The target is a DUF1330 domain-containing protein from a Gemmatimonadota bacterium.

Target sequence: MAVYKMIRIRVHDRDRCATYTRAASAALARHGGELLYQNERDAATRILVVRFPDAASSWAHQGDPEVQQALSTARGSFTRDIVALEGGP

Starting minibinder: MFRTEIEIDGNRVTYESTDDEHSSKRARNFERGAERYAKEIIRAIESGDKENLQKGVQKMMDYFFNEFQ

Structure prediction before any mutation:
Amino acid sequence: MAVYKMIRIRVHDRDRCATYTRAASAALARHGGELLYQNERDAATRILVVRFPDAASSWAHQGDPEVQQALSTARGSFTRDIVALEGGP
Amino acid sequence: MFRTEIEIDGNRVTYESTDDEHSSKRARNFERGAERYAKEIIRAIESGDKENLQKGVQKMMDYFFNEFQ
């Protein structure tokens, strides 16, 4: 059952945010995530849609130690909003 | 950090944000709007309609993330 995540990143500090997005992107590949859509709505806002093959992969990506460390290190440099949809059978 | 969730037709839909300002109001807005917009996205996924998927995602992002228009 696939999981779809719709993500908005609002950037406050470009360099620290880039470190986070690089870590989150690398972890996406490690956990089977697929980027389906991305759009830079303006210079400070990115919207992404990603798909994970199952809920466990989605959780593993979110709990990835490198992603969590980068998120903590980048505190205050961006706002991240996620709407997650768990697909039906 | 802010998180809330609902169930729509047996499917879990969650909203989380690193910004926890006005979290009660944002959770309430998510709960009111999520069923409509999540259903549009689910239908677009099931039908393979890429244009409606993009439109549905844009509507959801505008609705949930523009909290005080």

All structures and effects on binding described here come from computation rather than experiment.

The first design makes the binder mutations Met1Gln/Met60Trp. Met1 only grazes the target's Arg80, while Met60, in the binder's second helix, rests on target Met6 and Val83. The result is a predicted gain, and both mutations are carried forward. Gln1 makes no lasting contact, Trp60 keeps both partners, and binder Phe65 loses its hold on Val83 and a backbone hydrogen bond to target Arg8. The larger ring may cover this nonpolar patch better, though the two mutations are not tested separately.

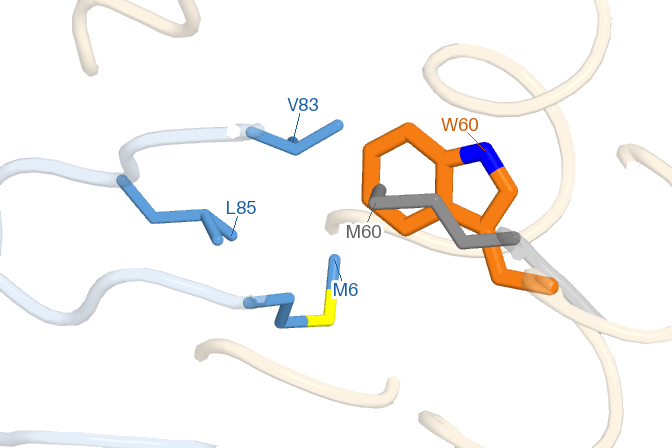
Met60Trp beside target Met6, Val83 and Leu85, with the old side chain in gray, the new one in orange and target residues in blue. In every panel, a dashed line is a polar contact in that particular model; the text follows the consensus of the predictions, so the two can differ.

Next comes Tyr15Phe/Val57Ala. Tyr15, on the binder's second strand, hydrogen-bonds to target Asp81 and lies against it and Val83; Val57, in the second helix, touches target Met6 and Val49. Predicted affinity is much lower than for the best design so far. Phe15 retains only its packing against Asp81, and Ala57 reaches only Met6. Removing the tyrosine hydroxyl deprives the aspartate of a hydrogen-bond donor, which is a plausible cost.

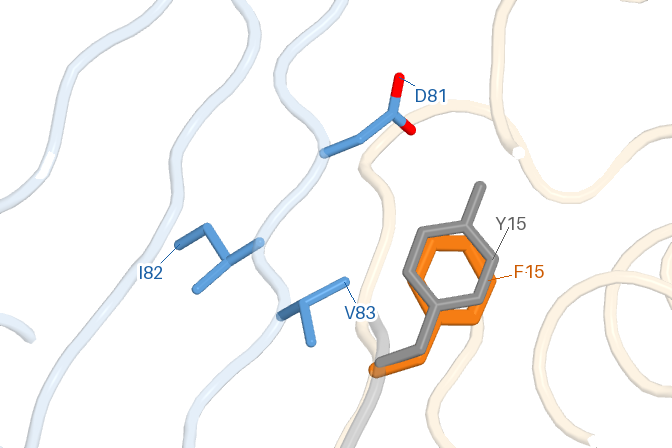
Tyr15Phe with target Asp81, Ile82 and Val83.

Thr14Asp/Leu53Val alters a strand residue whose backbone pairs with target Ala84 and a helix residue with no persistent contact. This brings a large predicted loss, and the binder can no longer be placed reliably. Aspartate is a poor strand former and may weaken the pairing, but there are no trustworthy contacts to check that against.

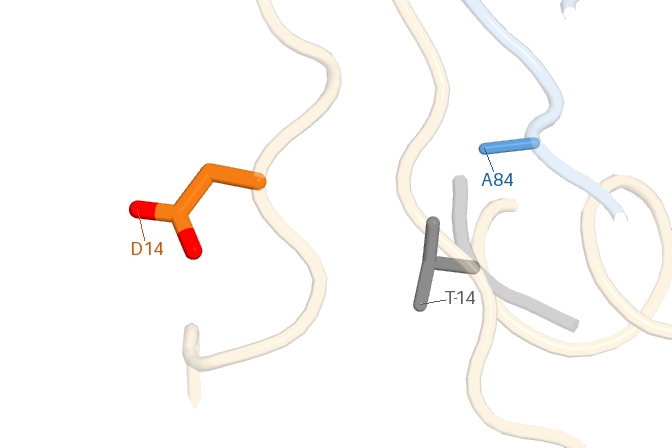
Thr14Asp, laid onto the earlier design's pose, near target Ala84.

In Arg12Gly/Tyr15Phe/Glu46Ala, the original Arg12 meets target Glu86 through a backbone hydrogen bond, packing and a salt bridge. Tyr15 bonds to target Asp81, and Glu46 brushes target Gly88 and Pro89. The combination is computed to be highly unfavorable, leaving the binding arrangement uncertain. A flexible glycine could loosen the strand just as it loses the Tyr15 hydroxyl.

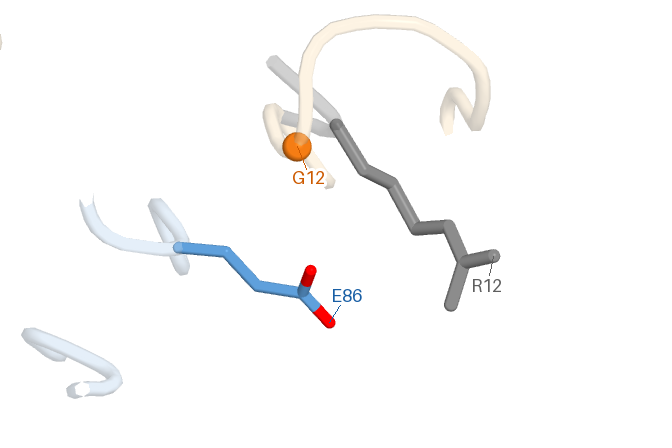
Arg12Gly next to target Glu86.

Tyr15Leu/Met61Ala replaces the tyrosine facing target Asp81 and Val83, along with a second-helix methionine that sits against target Met6 and Ile47. The modelled interface deteriorates sharply. Leu15 hardly reaches the target, Ala61 keeps only Ile47, and binder Glu16 stops packing against target Ile82. Both replacements are smaller and probably leave gaps.

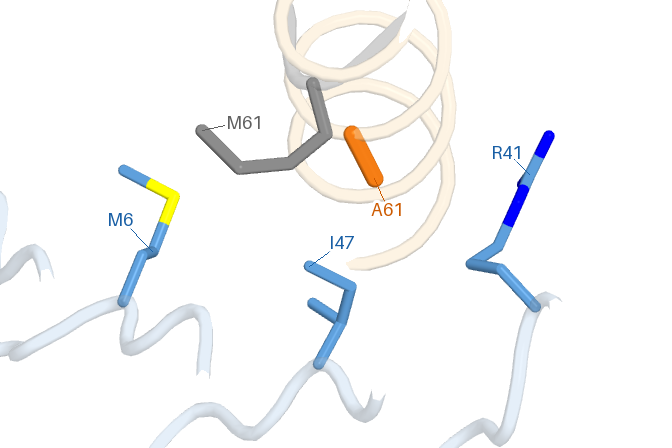
Met61Ala among target Met6, Arg41 and Ile47.

Arg12Lys/Gln58Asp/Phe68Asp changes the salt-bridge partner of target Glu86, a glutamine that skims target Tyr37, Asn39 and Arg41, and a loop phenylalanine with no stable contact. It is predicted to be damaging. Lys12 keeps the backbone bond and packing but not the salt bridge, Asp58 remains marginal, and Asp68 forms salt bridges with target Arg8 and Arg10. The new charge pairs evidently do not offset whatever is lost, perhaps because exposed salt bridges are worth little in water.

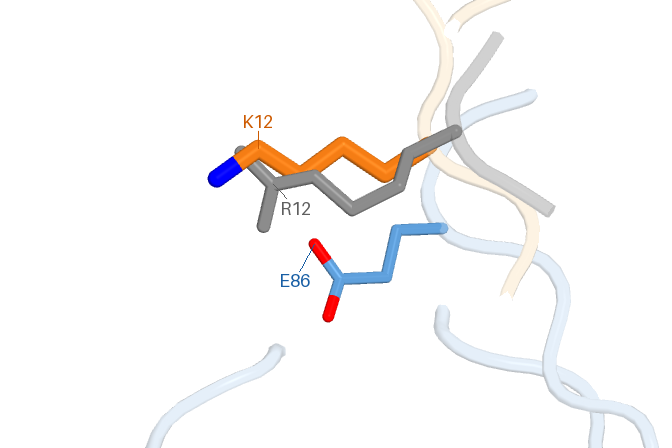
Arg12Lys next to target Glu86.

Gln54Lys/Phe64Met involves two second-helix positions: Gln54 leans on target Tyr37, and Phe64 just reaches target Arg8. Predicted affinity is higher, making this the best design so far. Lys54 stays on Tyr37, while Met64 settles against target Val83. Binder Asp19, Ile41 and Val57 gain contacts with target Thr79, Leu85 and Tyr37, respectively, although binder Ile42 lets go of Leu85 and Trp60 of Met6. A flexible methionine may fit beside Val83 more easily than a rigid ring, but the lysine could also contribute.

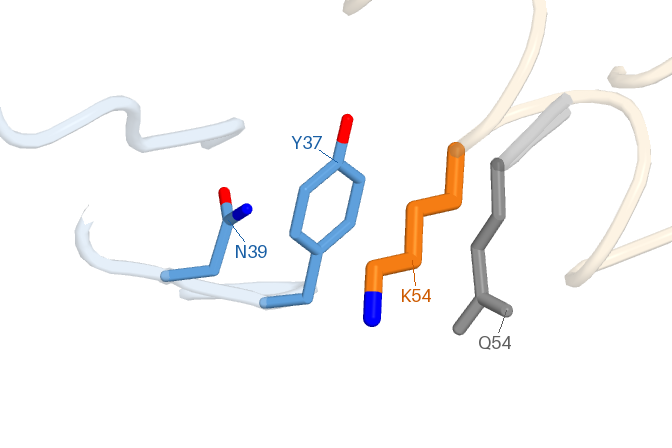
Gln54Lys with target Tyr37 and Asn39.

The next design is Thr14Leu/Glu16Gln/Arg26Phe. Thr14 pairs with target Ala84; Glu16 hydrogen-bonds to target Gln62 and meets Ile82 through both backbone and side chain; Arg26, in the first helix, now has no regular partner. The predicted loss is large. Yet Gln16 preserves those contacts, Leu14 adds packing against target Ala84 and Glu86, and Phe26 stays clear, so the local contacts do not explain it. One possibility is that position 16 benefits from a negative charge near target Arg80.

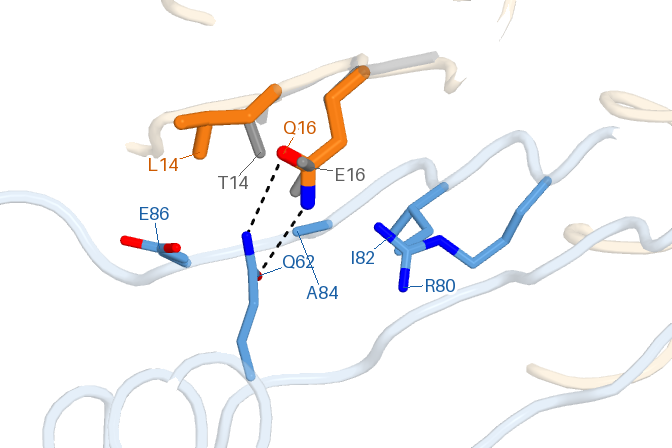
Glu16Gln and Thr14Leu with target Gln62, Arg80, Ile82, Ala84 and Glu86.

Thr14Ile/Arg36Ser/Phe65Arg revisits the threonine opposite target Ala84, changes a first-helix arginine away from the interface, and replaces the second-helix ring lying on target Arg8 and Asp81. This is computed to be unfavorable. Ile14 keeps the backbone bond and touches target Glu86, and Ser36 makes no contact. Arg65 ends up against target Arg8 and Arg10, where repulsion between like charges is a likely penalty on top of losing the ring.

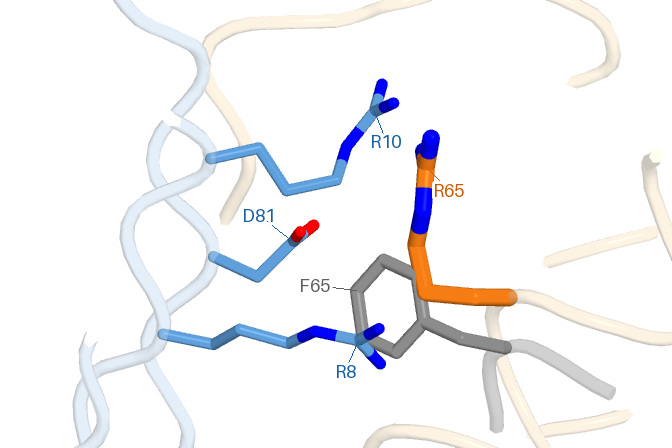
Phe65Arg near target Arg8, Arg10 and Asp81.

With Arg26Gly/Asp62Ile, the mutations fall on a noncontacting helix residue and on the aspartate that forms a salt bridge with target Arg41. The modelled interface deteriorates. Neither new residue engages the target, although binder Gln58 picks up a hydrogen bond to target Tyr37. The missing salt bridge could be responsible, as could glycine's tendency to destabilize a helix.

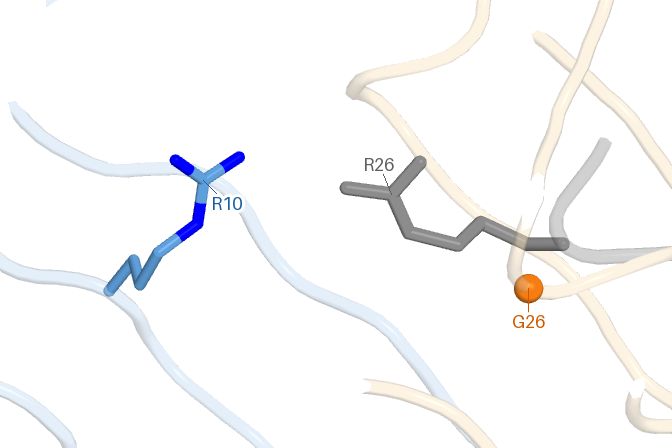
Arg26Gly with target Arg10.

Ile6Met/Phe30Ile/Met61Ala spans three parts of the binder. Ile6, on the first strand, has no lasting target contact; Phe30, in the first helix, touches target Val83; and Met61 lies against target Met6, Arg8 and Ile47. Predicted affinity is far lower. The new methionine makes no contact, Ile30 falls short of Val83, and Ala61 again holds only Ile47. Binder Val13 and Ile41 also leave target Leu85. Shortening two nonpolar side chains probably leaves the interface underfilled.

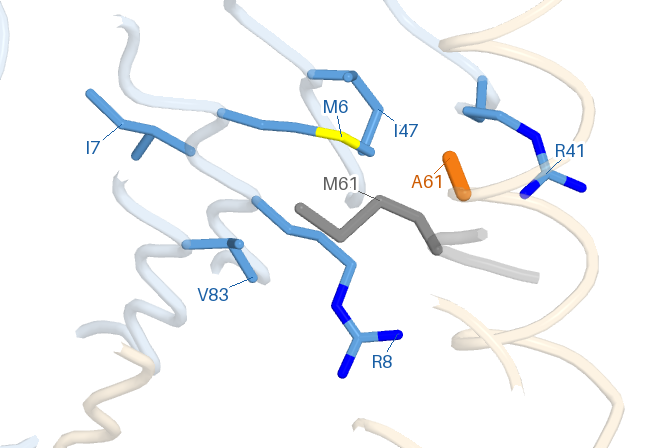
Met61Ala surrounded by target Met6, Ile7, Arg8, Arg41, Ile47 and Val83.

Arg26Tyr/Phe30Ser stays within the first helix, where Arg26 has no steady partner and Phe30 meets target Val83. The pair is predicted to be very damaging. Tyr26 only grazes target Arg8 and Asp81, and Ser30 scarcely reaches Val83. A small polar side chain is presumably a poor substitute for a ring that covers a valine and may also support the binder's own core.

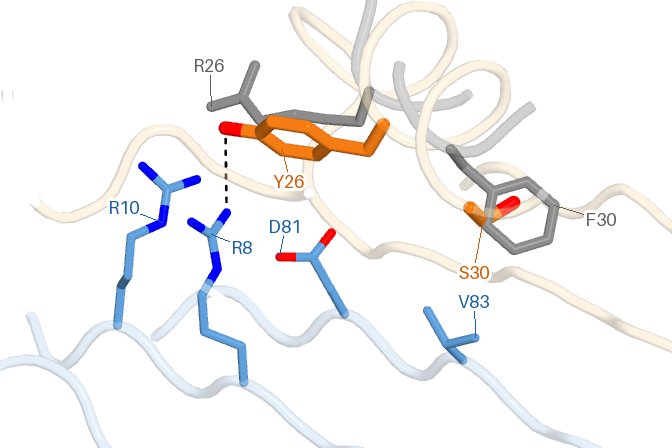
Arg26Tyr and Phe30Ser with target Arg8, Arg10, Asp81 and Val83.

Glu16Arg/Met61Phe swaps out the glutamate that contacts target Gln62 and Ile82 and the methionine lodged among target Met6, Arg8 and Ile47. A large predicted loss follows, with no dependable model of the complex. Arginine would put positive charge near target Arg80, and a stiff ring may not fit where methionine bends into place. Either explanation remains conjecture.

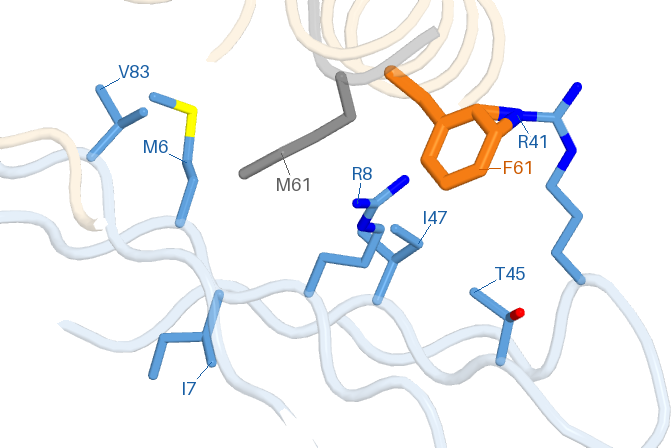
Met61Phe amid target Met6, Ile7, Arg8, Arg41, Thr45, Ile47 and Val83.

In Arg12Asn/Ile45Val/Phe65Ile, the outgoing residues contact target Glu86, Tyr4, and the Arg8 and Asp81 pair, respectively. Predicted affinity is lower. Asn12 retains just the backbone bond, Val45 still meets Tyr4, and Ile65 touches Arg8 but not Asp81. A branched side chain may cover this surface less well than a flat ring, though the cost cannot be assigned to one mutation.

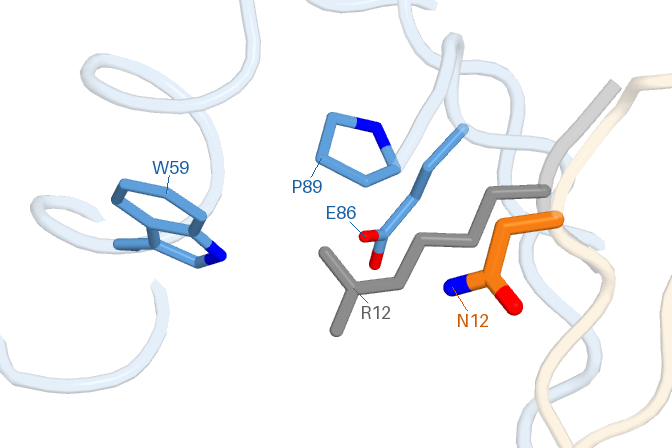
Arg12Asn with target Trp59, Glu86 and Pro89.

Asn11Arg/Arg12Ala/Val57Ala follows. Asn11, on the second strand, lightly touches target Glu86, Gly87 and Gly88; Arg12 has its backbone bond and salt bridge to Glu86; and Val57 contacts target Met6, Tyr37 and Val49. The modelled interface improves, and this becomes the best design so far. Arg11 hydrogen-bonds to the Glu86 backbone, Ala12 barely meets the target, and Ala57 keeps only Met6. Meanwhile, binder Ile45, Leu53 and Trp60 gain contacts with target Gly87, Tyr4 and Met6, respectively. The smaller alanine may let the helix settle differently while Arg11 secures the strand. The Arg12 salt bridge is dispensable in this setting, and the earlier loss with Tyr15Phe/Val57Ala now looks more likely to stem from the tyrosine.

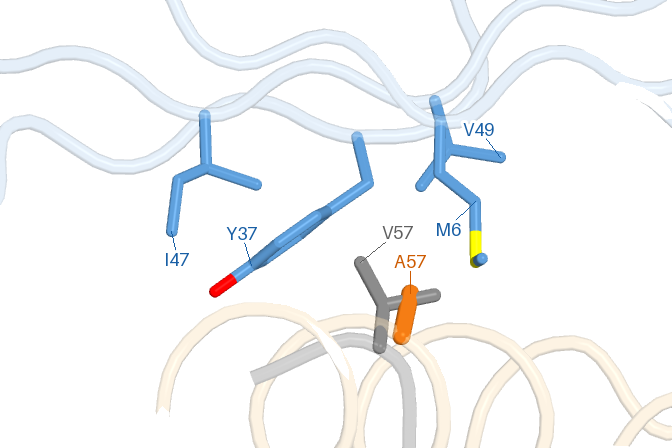
Val57Ala with target Met6, Tyr37, Ile47 and Val49.

Val13Trp/Leu53Trp/Phe65Asp starts from a strand valine that skims target Val83, Ala84 and Leu85, a leucine against target Tyr4 and Val49, and the ring on target Arg8 and Asp81. It is computed to be strongly unfavorable. Trp13 contacts Val83 and Leu85, Trp53 trades Tyr4 for target Leu36, and Asp65 forms salt bridges with target Arg8 and Arg10. These contacts look attractive and do not account for the loss. Two tryptophans might crowd the fold, and charge pairing may not replace the Phe65 ring.

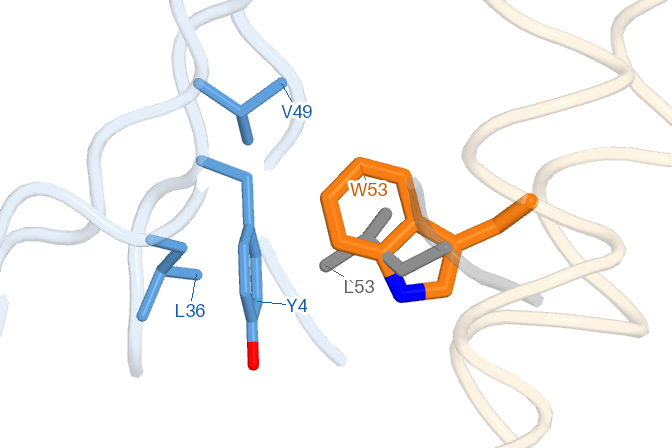
Leu53Trp with target Tyr4, Leu36 and Val49.

Ala12Lys/Tyr15Phe changes the alanine loosely facing target Ala84, Leu85 and Glu86, and the tyrosine bonded to target Asp81. The outcome is a predicted loss. Lys12 restores packing and a backbone bond with Glu86, while Phe15 touches Asp81 without hydrogen-bonding to it. Every design lacking the Tyr15 hydroxyl has fared worse, which points to that bond, though it is never removed alone.

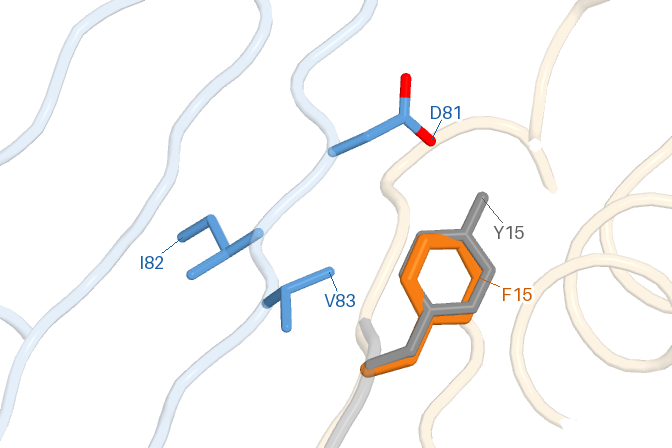
Tyr15Phe beside target Asp81, Ile82 and Val83.

Thr14Ile/Arg36Leu pairs the strand position opposite target Ala84 with the helix arginine that makes no contact. It is predicted to be tolerated, with essentially no change, and is not carried forward. Ile14 preserves the backbone bond and Leu36 stays off the target, while binder Glu16 loses its packing against target Ile82. Isoleucine, like threonine, branches close to the backbone and suits a strand. Its tolerance here casts further suspicion on Phe65Arg in the earlier design containing Thr14Ile.

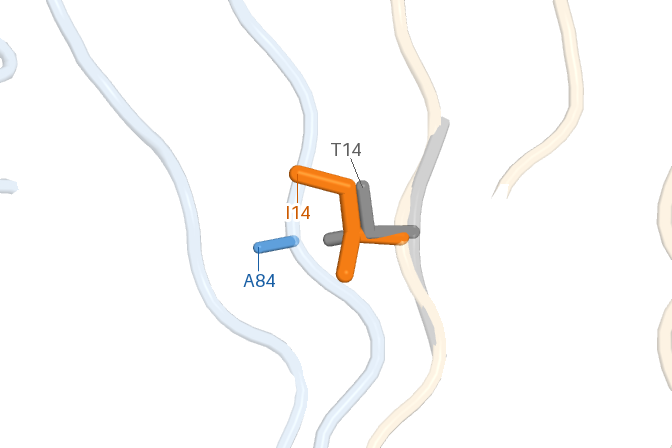
Thr14Ile opposite target Ala84.

In Glu16Asp/Phe30Ser/Ile41Glu, the original Glu16 contacts target Gln62 and Ile82 and forms a salt bridge with Arg80, while Phe30 and Ile41 cover target Val83 and Leu85. Predicted affinity is much lower, and the binder's placement becomes unreliable. Aspartate keeps the charge but shortens the reach, and the other two mutations put polar groups where nonpolar packing was. Any of these could contribute.

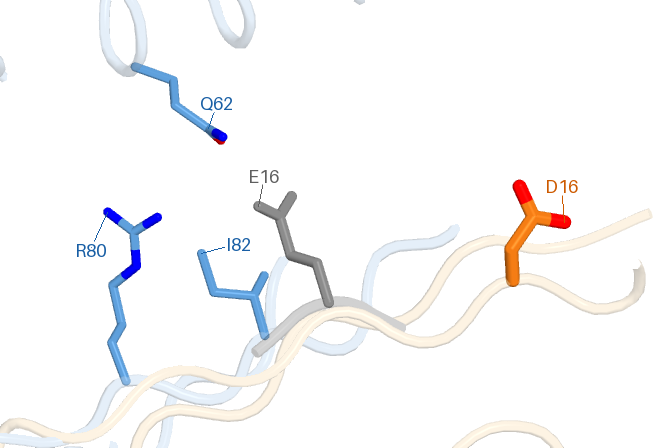
Glu16Asp, laid onto the earlier design's pose, with target Gln62, Arg80 and Ile82.

The best design overall carries Met1Gln/Asn11Arg/Arg12Ala/Gln54Lys/Val57Ala/Met60Trp/Phe64Met. It shows a large predicted gain over the start, and its interface is modelled with confidence.

Final sequence: QFRTEIEIDGRAVTYESTDDEHSSKRARNFERGAERYAKEIIRAIESGDKENLKKGAQKWMDYMFNEFQ

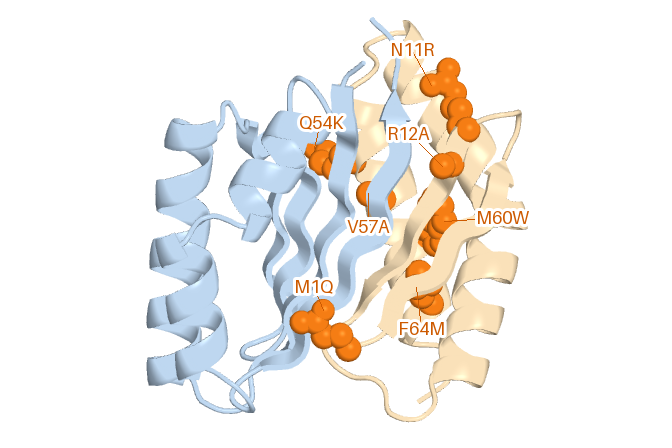
The whole final complex, with the target in pale blue, the binder in pale orange and side chains that differ from the start as orange spheres.

Against this target, the predictions favor a binder strand running alongside target Arg80 to Glu86, held by backbone hydrogen bonds from binder positions 14, 16 and 18. They favor threonine or isoleucine at 14, a tyrosine at 15 that joins Ser17 in bonding to target Asp81, and a glutamate at 16 that reaches target Gln62 and Arg80. Arg11 with a small residue at 12 works well at the strand's other end.

From the helices, the predictions favor nonpolar cover for target Met6, Val83 and Leu85, supplied by binder Phe30, Ile41, Trp60, Met61 and Met64, with room for alanine at 57. Binder Ile45 and Leu53 meet target Tyr4, Lys54 and Gln58 meet Tyr37, and the Phe65 ring lies on Arg8 and Asp81. Salt bridges from binder Lys50 to target Glu34 and binder Asp62 to target Arg41 complete the interface.

Since every design changes several residues, the cautions rest on recurring patterns. The predictions argue against removing the Tyr15 hydroxyl, changing the charge or length of Glu16, shrinking Phe30, replacing Met61 with something small or rigid, putting glycine into a strand or helix, and trading the Phe65 ring for a charged or branched side chain, even when that creates new salt bridges.